# An antibody Fv against MJ0123

The starting design was an antibody Fv set against a largely helical face of MJ0123, an uncharacterized protein from Methanocaldococcus jannaschii.

Target sequence: MKINENKKDIKDIVNEILISLNINESINIEIKPMKQKIASFSFKTKTLRLNKYVVENFDEELLHYIILHELIHFKIKSINHGIKFENELRNYFSKNECDEIELKIIQKLI

Starting design: VH: QVQLQESGPGLVKPSETLSLTCTVSGFTLSKQVIHWVRQAPGKGLEWLGVISLVGRAHYNTPFTSRLTISVDTSKNQFSLKLSSVTAADTAVYYCARLNLARKDHWGQGTLVTVSS VL: EIVLTQSPDFQSVTPKEKVTITCRASQSVGDNLHWYQQKPDQSPKLLIKHADILMSGIPSRFSGSGSGTDFTLTINSLEAEDAATYYCQQHSVRTSTFGQGTKLEIK

Predicted starting complex, target first:
Amino acid sequence: MKINENKKDIKDIVNEILISLNINESINIEIKPMKQKIASFSFKTKTLRLNKYVVENFDEELLHYIILHELIHFKIKSINHGIKFENELRNYFSKNECDEIELKIIQKLI
Amino acid sequence: QVQLQESGPGLVKPSETLSLTCTVSGFTLSKQVIHWVRQAPGKGLEWLGVISLVGRAHYNTPFTSRLTISVDTSKNQFSLKLSSVTAADTAVYYCARLNLARKDHWGQGTLVTVSS
Amino acid sequence: EIVLTQSPDFQSVTPKEKVTITCRASQSVGDNLHWYQQKPDQSPKLLIKHADILMSGIPSRFSGSGSGTDFTLTINSLEAEDAATYYCQQHSVRTSTFGQGTKLEIK
Repeated sequence: MKINENKKDIKDIVNEILISLNINESINIEIKPMKQKIASFSFKTKTLRLNKYVVENFDEELLHYIILHELIHFKIKSINHGIKFENELRNYFSKNECDEIELKIIQKLI
Repeated sequence: QVQLQESGPGLVKPSETLSLTCTVSGFTLSKQVIHWVRQAPGKGLEWLGVISLVGRAHYNTPFTSRLTISVDTSKNQFSLKLSSVTAADTAVYYCARLNLARKDHWGQGTLVTVSS
Repeated sequence: EIVLTQSPDFQSVTPKEKVTITCRASQSVGDNLHWYQQKPDQSPKLLIKHADILMSGIPSRFSGSGSGTDFTLTINSLEAEDAATYYCQQHSVRTSTFGQGTKLEIK
């Protein structure tokens, strides 16, 4: 079932992830057509950008993973997928779970 | 379907610690959070705190010195401990998933009475 | 801490009348204001999220409006089953508060 036809539904998902990451800051959310990315995060404007197609067509599990992935970068203040990023991600997903979800994302983009 | 069930002792003596559990079923992989809310008899709703499945908790300011919220992820159980209770802590205690993207889910509540 | 003050505390209402309940926040909460209904001996139920979004399955006679500090819940034609206590709620990223409640009774 799609949960993502309303920008405010996305705000609710984001808020729960911010609680889990212990992030006290507000962030801006933009949902727009994007040609090259499914999501991005701007540190300067504190803006999470989500691809409109992804929001409209991906299920909650995939959206949760995508949003978590971007917000971990904000939490650790780094674009790198090094040990800090991996440690945060492993609080939520095992390596195998990440691989499975990422395959599902790829399959939905084909 | 998401279901929540509170359980606890019903009666707690003053100055002791109130301990409750919330057992949750019907979870998806989403990283949603569990809220604790109480309601003294005849009174309004009072938010106590929130916890994520990874154990990160946040508390309402008046309770920061007495309240501990925790999770046992292997059992999908959330726990609340409130120390040094008084008669003012007598209330129905709820656990809830306040997933505003879909639907809120509340337990049916459990009454805890603080009395000698 | 953000304090939510509801008005009125209590209202006795004839069926079919329009009912208005207000909620005032001590500081701006944007659109992060939600409305719950609690019937006697029941758990609360979310009616309206983000000031004006009606939840699925909630009758269309319920509506919400407002932003910032001043919010309103409206029941356009009260039904007998709407006798309940109504709460507004705000949440920041980490914390939440409820208003003190507004009890509606049927005359």

Binder residues carry the label HC (heavy chain) or LC (light chain) and are numbered sequentially along each chain, not by an antibody scheme. The first two HC loops lay against target Glu16, Ile19 and Ser20 and reached His64 and Tyr92, while the third met Asp9 and Asp12. The LC faced the target's charged patch of Lys8, Asp9, Lys11 and Asp12, and extended to the loop at Asn24. All structures and outcomes here were computed, not measured.

## The target loop and the charged patch

The first step put asparagine in place of HC Arg56 and methionine in place of LC Arg94. This variant was predicted to be a far better binder than the start and became the current lead. HC Asn56 kept the hydrogen bond to the target's Ser20 backbone and touched Asn22, giving up both a salt bridge to Glu88 and a like-charge approach to Lys75. LC Met94 traded a hydrogen bond to target Asn24 for broader packing across Ile19, Asn22, Ile23 and Asn24. Either reduced repulsion or added packing could have helped.

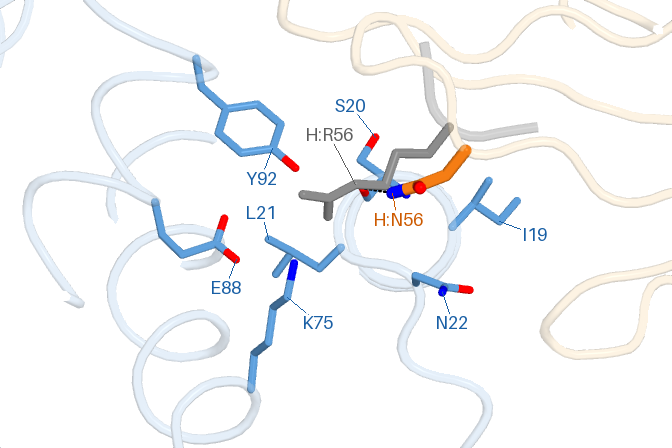
Asparagine (orange) in place of HC Arg56 (gray), with target residues in blue, including Ser20, Asn22, Lys75 and Glu88. Dashes in these pictures mark polar contacts in a single prediction; only those that persist from model to model count as bonds in the text.

Next came histidine in place of LC Lys49 and glutamine in place of LC His50. Calculations indicated that the pair disfavored complex formation, and it was dropped. At framework position LC 49, salt bridges to target Asp9 and Asp12 gave way to a hydrogen bond to Asp12. LC Gln50 added hydrogen bonding to target Lys8, perhaps too little to offset the lost charge pairing.

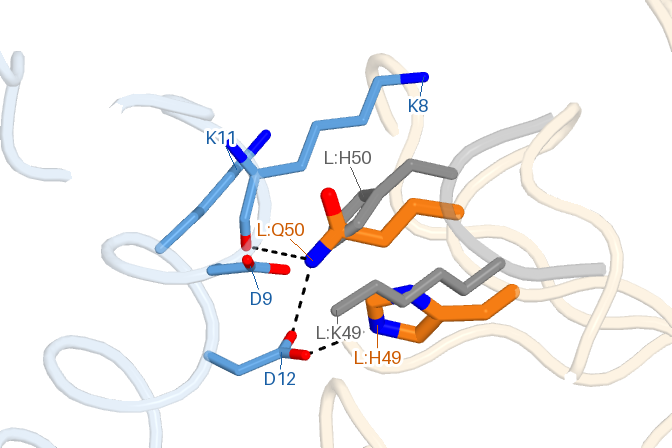
Histidine in place of LC Lys49 and glutamine in place of LC His50, beside target Lys8, Asp9, Lys11 and Asp12.

With aspartate in place of LC Asn32 and glutamate in place of LC His50, the modelled interaction was severely undermined. Both acids paired with target lysines, but LC 50 lost its hydrogen bond to target Asp12. Existing salt bridges from LC Asp31 to target Lys8 and from LC Lys49 to target Asp9 also disappeared, suggesting a disturbed charge network.

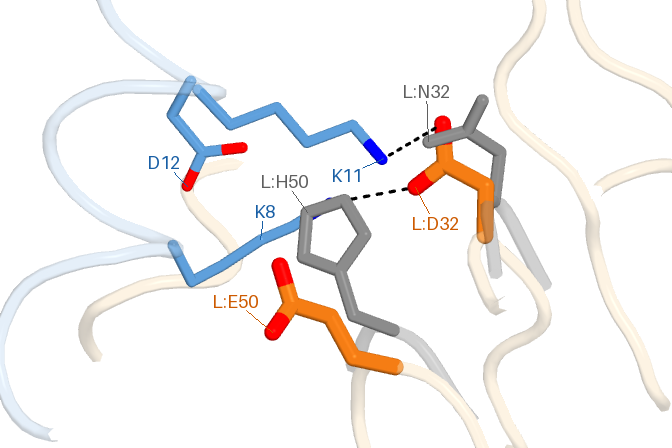
Aspartate in place of LC Asn32 and glutamate in place of LC His50, beside target Lys8, Lys11 and Asp12.

When aspartate in place of LC Asn32 came with glutamine in place of LC His50, predicted binding was again greatly impaired. LC Asp32 only grazed target Lys11, and both LC 49 and LC 50 lost their bonds to target Asp12, a plausible cost. Neither of these pairs was kept.

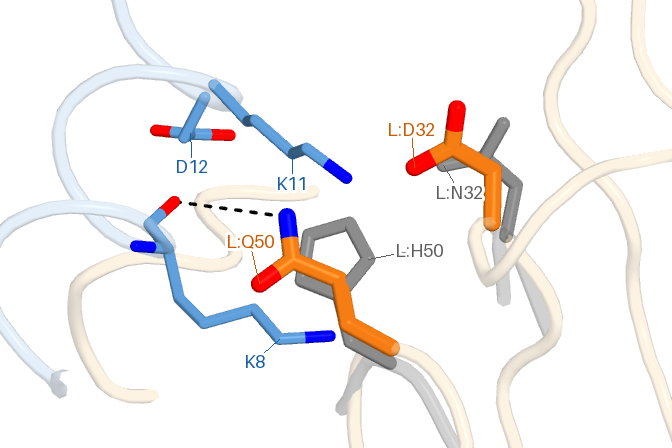
Aspartate in place of LC Asn32 and glutamine in place of LC His50, near target Lys8, Lys11 and Asp12.

## The first HC loop

The next step put lysine in place of HC Ser30, threonine in place of HC Lys31 and leucine in place of HC Gln32. The variant was computed to be a far better binder, and all three replacements entered the current lead.

Where serine had only rested against target Tyr92, HC Lys30 also bonded to its backbone, touched Phe93 and formed a salt bridge with Glu97. HC 31, previously lying against target His64, now hydrogen-bonded to it and nestled among Ile17, Leu68 and Tyr92. Threonine's hydroxyl and methyl groups seemed suited to this mixed site. HC Leu32 scarcely reached target Glu16, and glutamine had made no steady contact. The step did not separate their contributions.

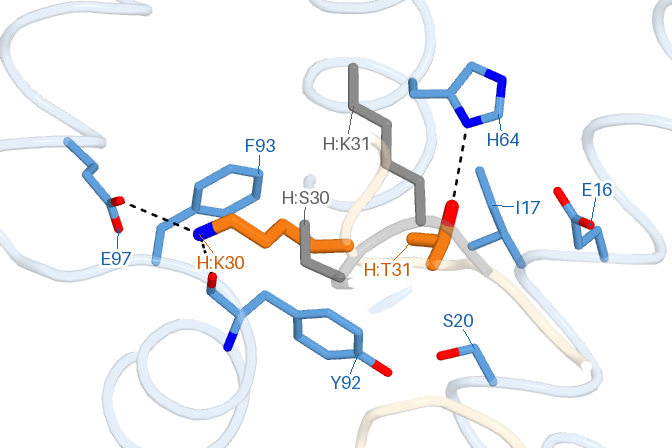
Lysine in place of HC Ser30 and threonine in place of HC Lys31, with target Ile17, His64, Tyr92, Phe93 and Glu97.

## Around the interface on both chains

Alanine in place of LC Ile53 was calculated to be about neutral toward complex formation. Packing against target Lys8 nearly vanished, so that contact was probably dispensable or offset by shifts in the HC contacts.

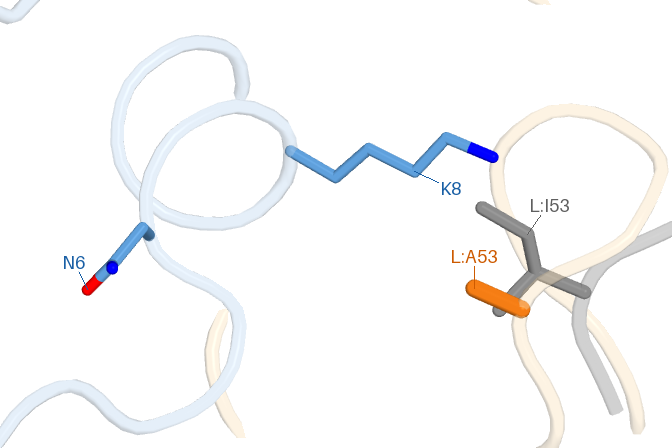
Alanine in place of LC Ile53, near target Asn6 and Lys8.

With asparagine in place of HC Leu29 and lysine in place of LC Ile53, the predicted interaction was essentially preserved. HC Asn29 still touched target His64 but left Glu60, while LC Lys53 stayed against target Lys8 and added a salt bridge to Asp9. HC Lys30 lost its bonds to target Tyr92 and Glu97, so gains and losses may have cancelled.

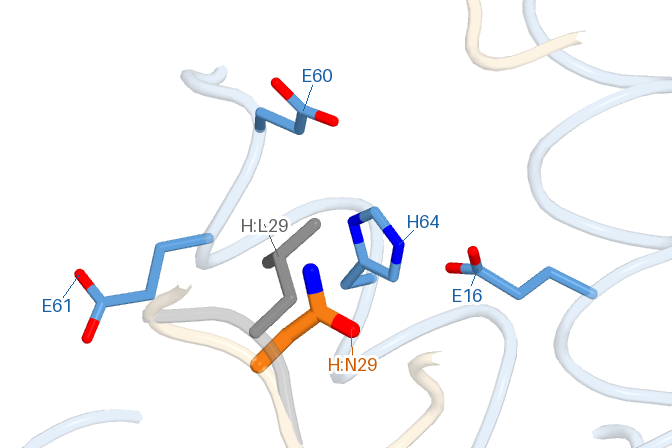
Asparagine in place of HC Leu29, near target Glu16, Glu60, Glu61 and His64.

Aspartate in place of LC Asn32, now alone, left modelled binding about the same. Its hydrogen bond to target Lys11 became a salt bridge. Although the lead had since changed, this suggested that the earlier large losses arose from replacing LC His50, or from the combinations.

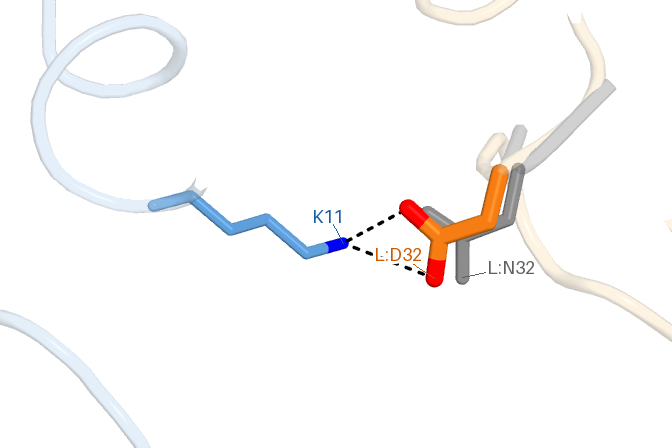
Aspartate in place of LC Asn32, beside target Lys11.

The variant with leucine in place of LC Met94 was predicted to be about as good a binder as the current lead. Leucine missed target Asn22 but still covered Ile19, Ile23 and Asn24, so either hydrophobic side chain appeared to serve.

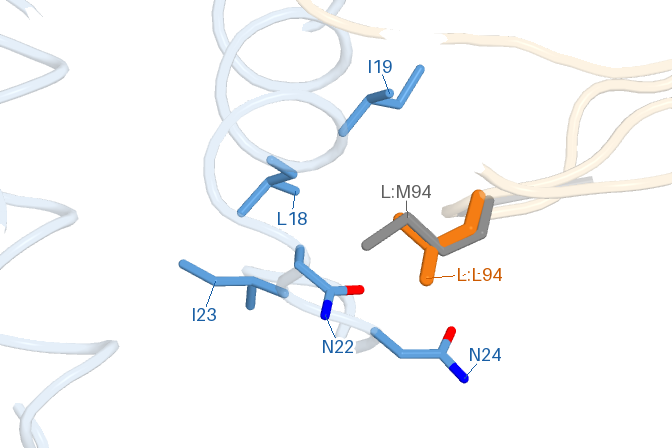
Leucine in place of LC Met94, with target Ile19, Asn22, Ile23 and Asn24.

Methionine in place of HC Lys30, with asparagine in place of HC Arg102, was roughly neutral in the calculations. HC Met30 retained only the packing against target Tyr92. The salt bridge from HC 102 to target Glu60 became a hydrogen bond, while HC Arg97 paired with that acid, possibly compensating. None of these neutral steps altered the current lead.

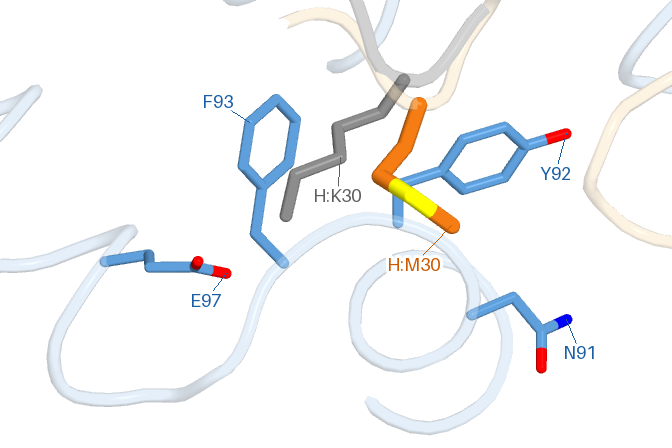
Methionine in place of HC Lys30, near target Asn91, Tyr92, Phe93 and Glu97.

## The site beside target His64

Once methionine stood in place of HC Thr31, the modelled interaction was undermined. Methionine touched the same target residues but lost the hydrogen bond to His64, and neighboring HC Lys30 lost its hold on target Tyr92. The missing hydroxyl, the added bulk or both were likely responsible.

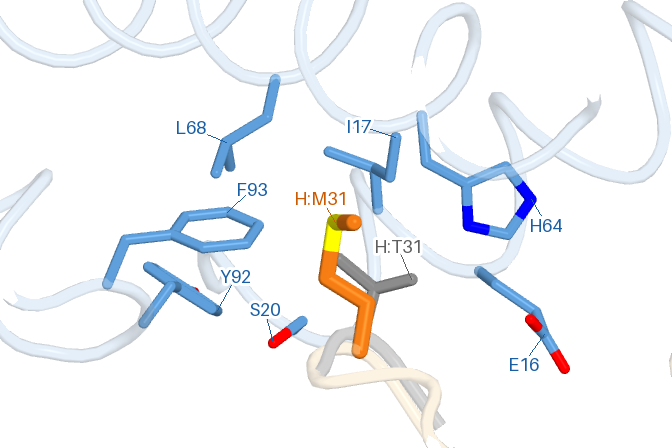
Methionine in place of HC Thr31, among target Ile17, His64, Leu68 and Tyr92.

The following step combined isoleucine in place of HC Thr31, glutamine in place of LC Asn32 and serine in place of LC Val93. Predicted binding was impaired, and the lead again stood. As with methionine, the bond to target His64 and the contacts of HC Lys30 with target Tyr92 disappeared. However, LC 32 also lost its bond to target Lys11, and LC 93 its packing against target Asn24, so no single cause could be assigned.

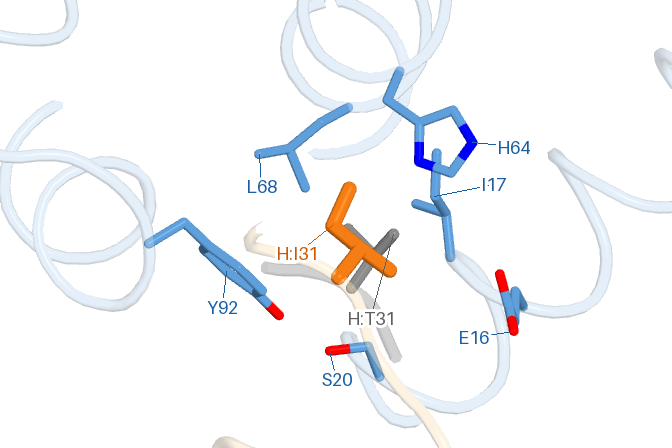
Isoleucine in place of HC Thr31, among target Glu16, Ile17, His64, Leu68 and Tyr92.

## Around target Asp12

The variant with alanine in place of HC Leu100 was predicted to be a better binder and became the current lead. Leucine had pressed against target Asp12, which alanine hardly reached. Target Glu60 switched partners from HC Arg102 to HC Arg97, and HC Leu29 gained contact with target Glu61. Withdrawing a nonpolar group from a carboxylate may have helped, but the contacts gave no clear explanation.

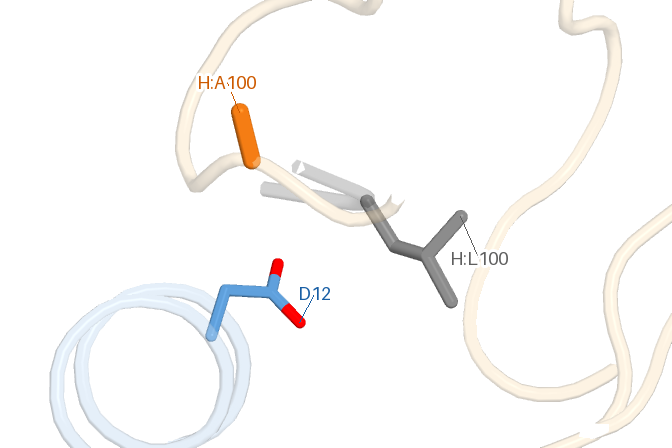
Alanine in place of HC Leu100, beside target Asp12.

Glutamate in place of LC His50 was calculated to disfavor complex formation and was not kept. It formed a salt bridge with target Lys11, but lost the packing against Lys8 and the hydrogen bond to Asp12, and brought negative charge near Asp9 and Asp12. Repulsion could not explain the glutamine variants, so histidine's combination of shape and hydrogen bonding may have been what suited this patch.

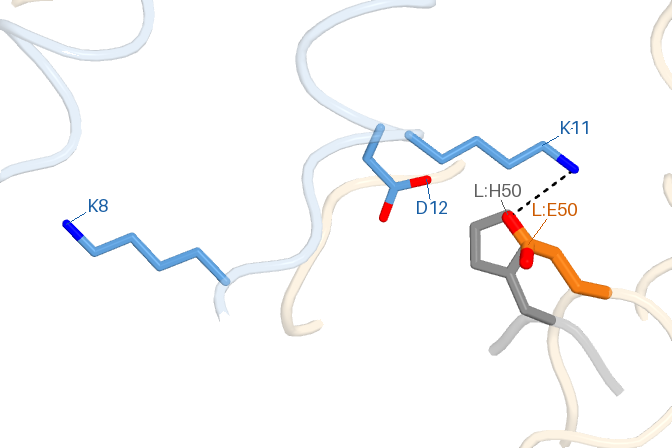
Glutamate in place of LC His50, beside target Lys8, Lys11 and Asp12.

## The whole interface

The top-ranked design carried HC Lys30, Thr31, Leu32, Asn56 and Ala100, together with LC Met94. It was predicted to bind far better than the start, with a confidently modelled interface.

Final design: VH: QVQLQESGPGLVKPSETLSLTCTVSGFTLKTLVIHWVRQAPGKGLEWLGVISLVGNAHYNTPFTSRLTISVDTSKNQFSLKLSSVTAADTAVYYCARLNAARKDHWGQGTLVTVSS VL: EIVLTQSPDFQSVTPKEKVTITCRASQSVGDNLHWYQQKPDQSPKLLIKHADILMSGIPSRFSGSGSGTDFTLTINSLEAEDAATYYCQQHSVMTSTFGQGTKLEIK

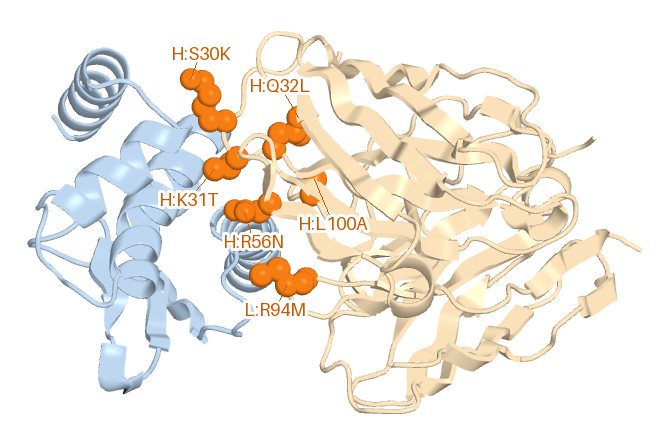
The final complex, with the target pale blue, the binder pale orange and side chains that differ from the start as orange spheres.

Overall, the predictions favored a small, hydrogen-bonding threonine at HC 31, among target Ile17, His64, Leu68 and Tyr92. At the charged patch they favored LC Lys49 and His50 facing the target's aspartates, with LC Asp31 paired to its lysines. Along target Ile19 to Asn24, they favored hydrophobic methionine or leucine at LC 94 together with neutral, polar asparagine at HC 56. Alanine was preferred to leucine at HC 100, while HC 29, HC 30 and LC 53 tolerated the replacements tried, and LC 32 accepted aspartate on its own. The predictions argued against larger nonpolar residues at HC 31, against replacing LC His50, and against new salt bridges at the charged patch that came at the expense of its existing bonds.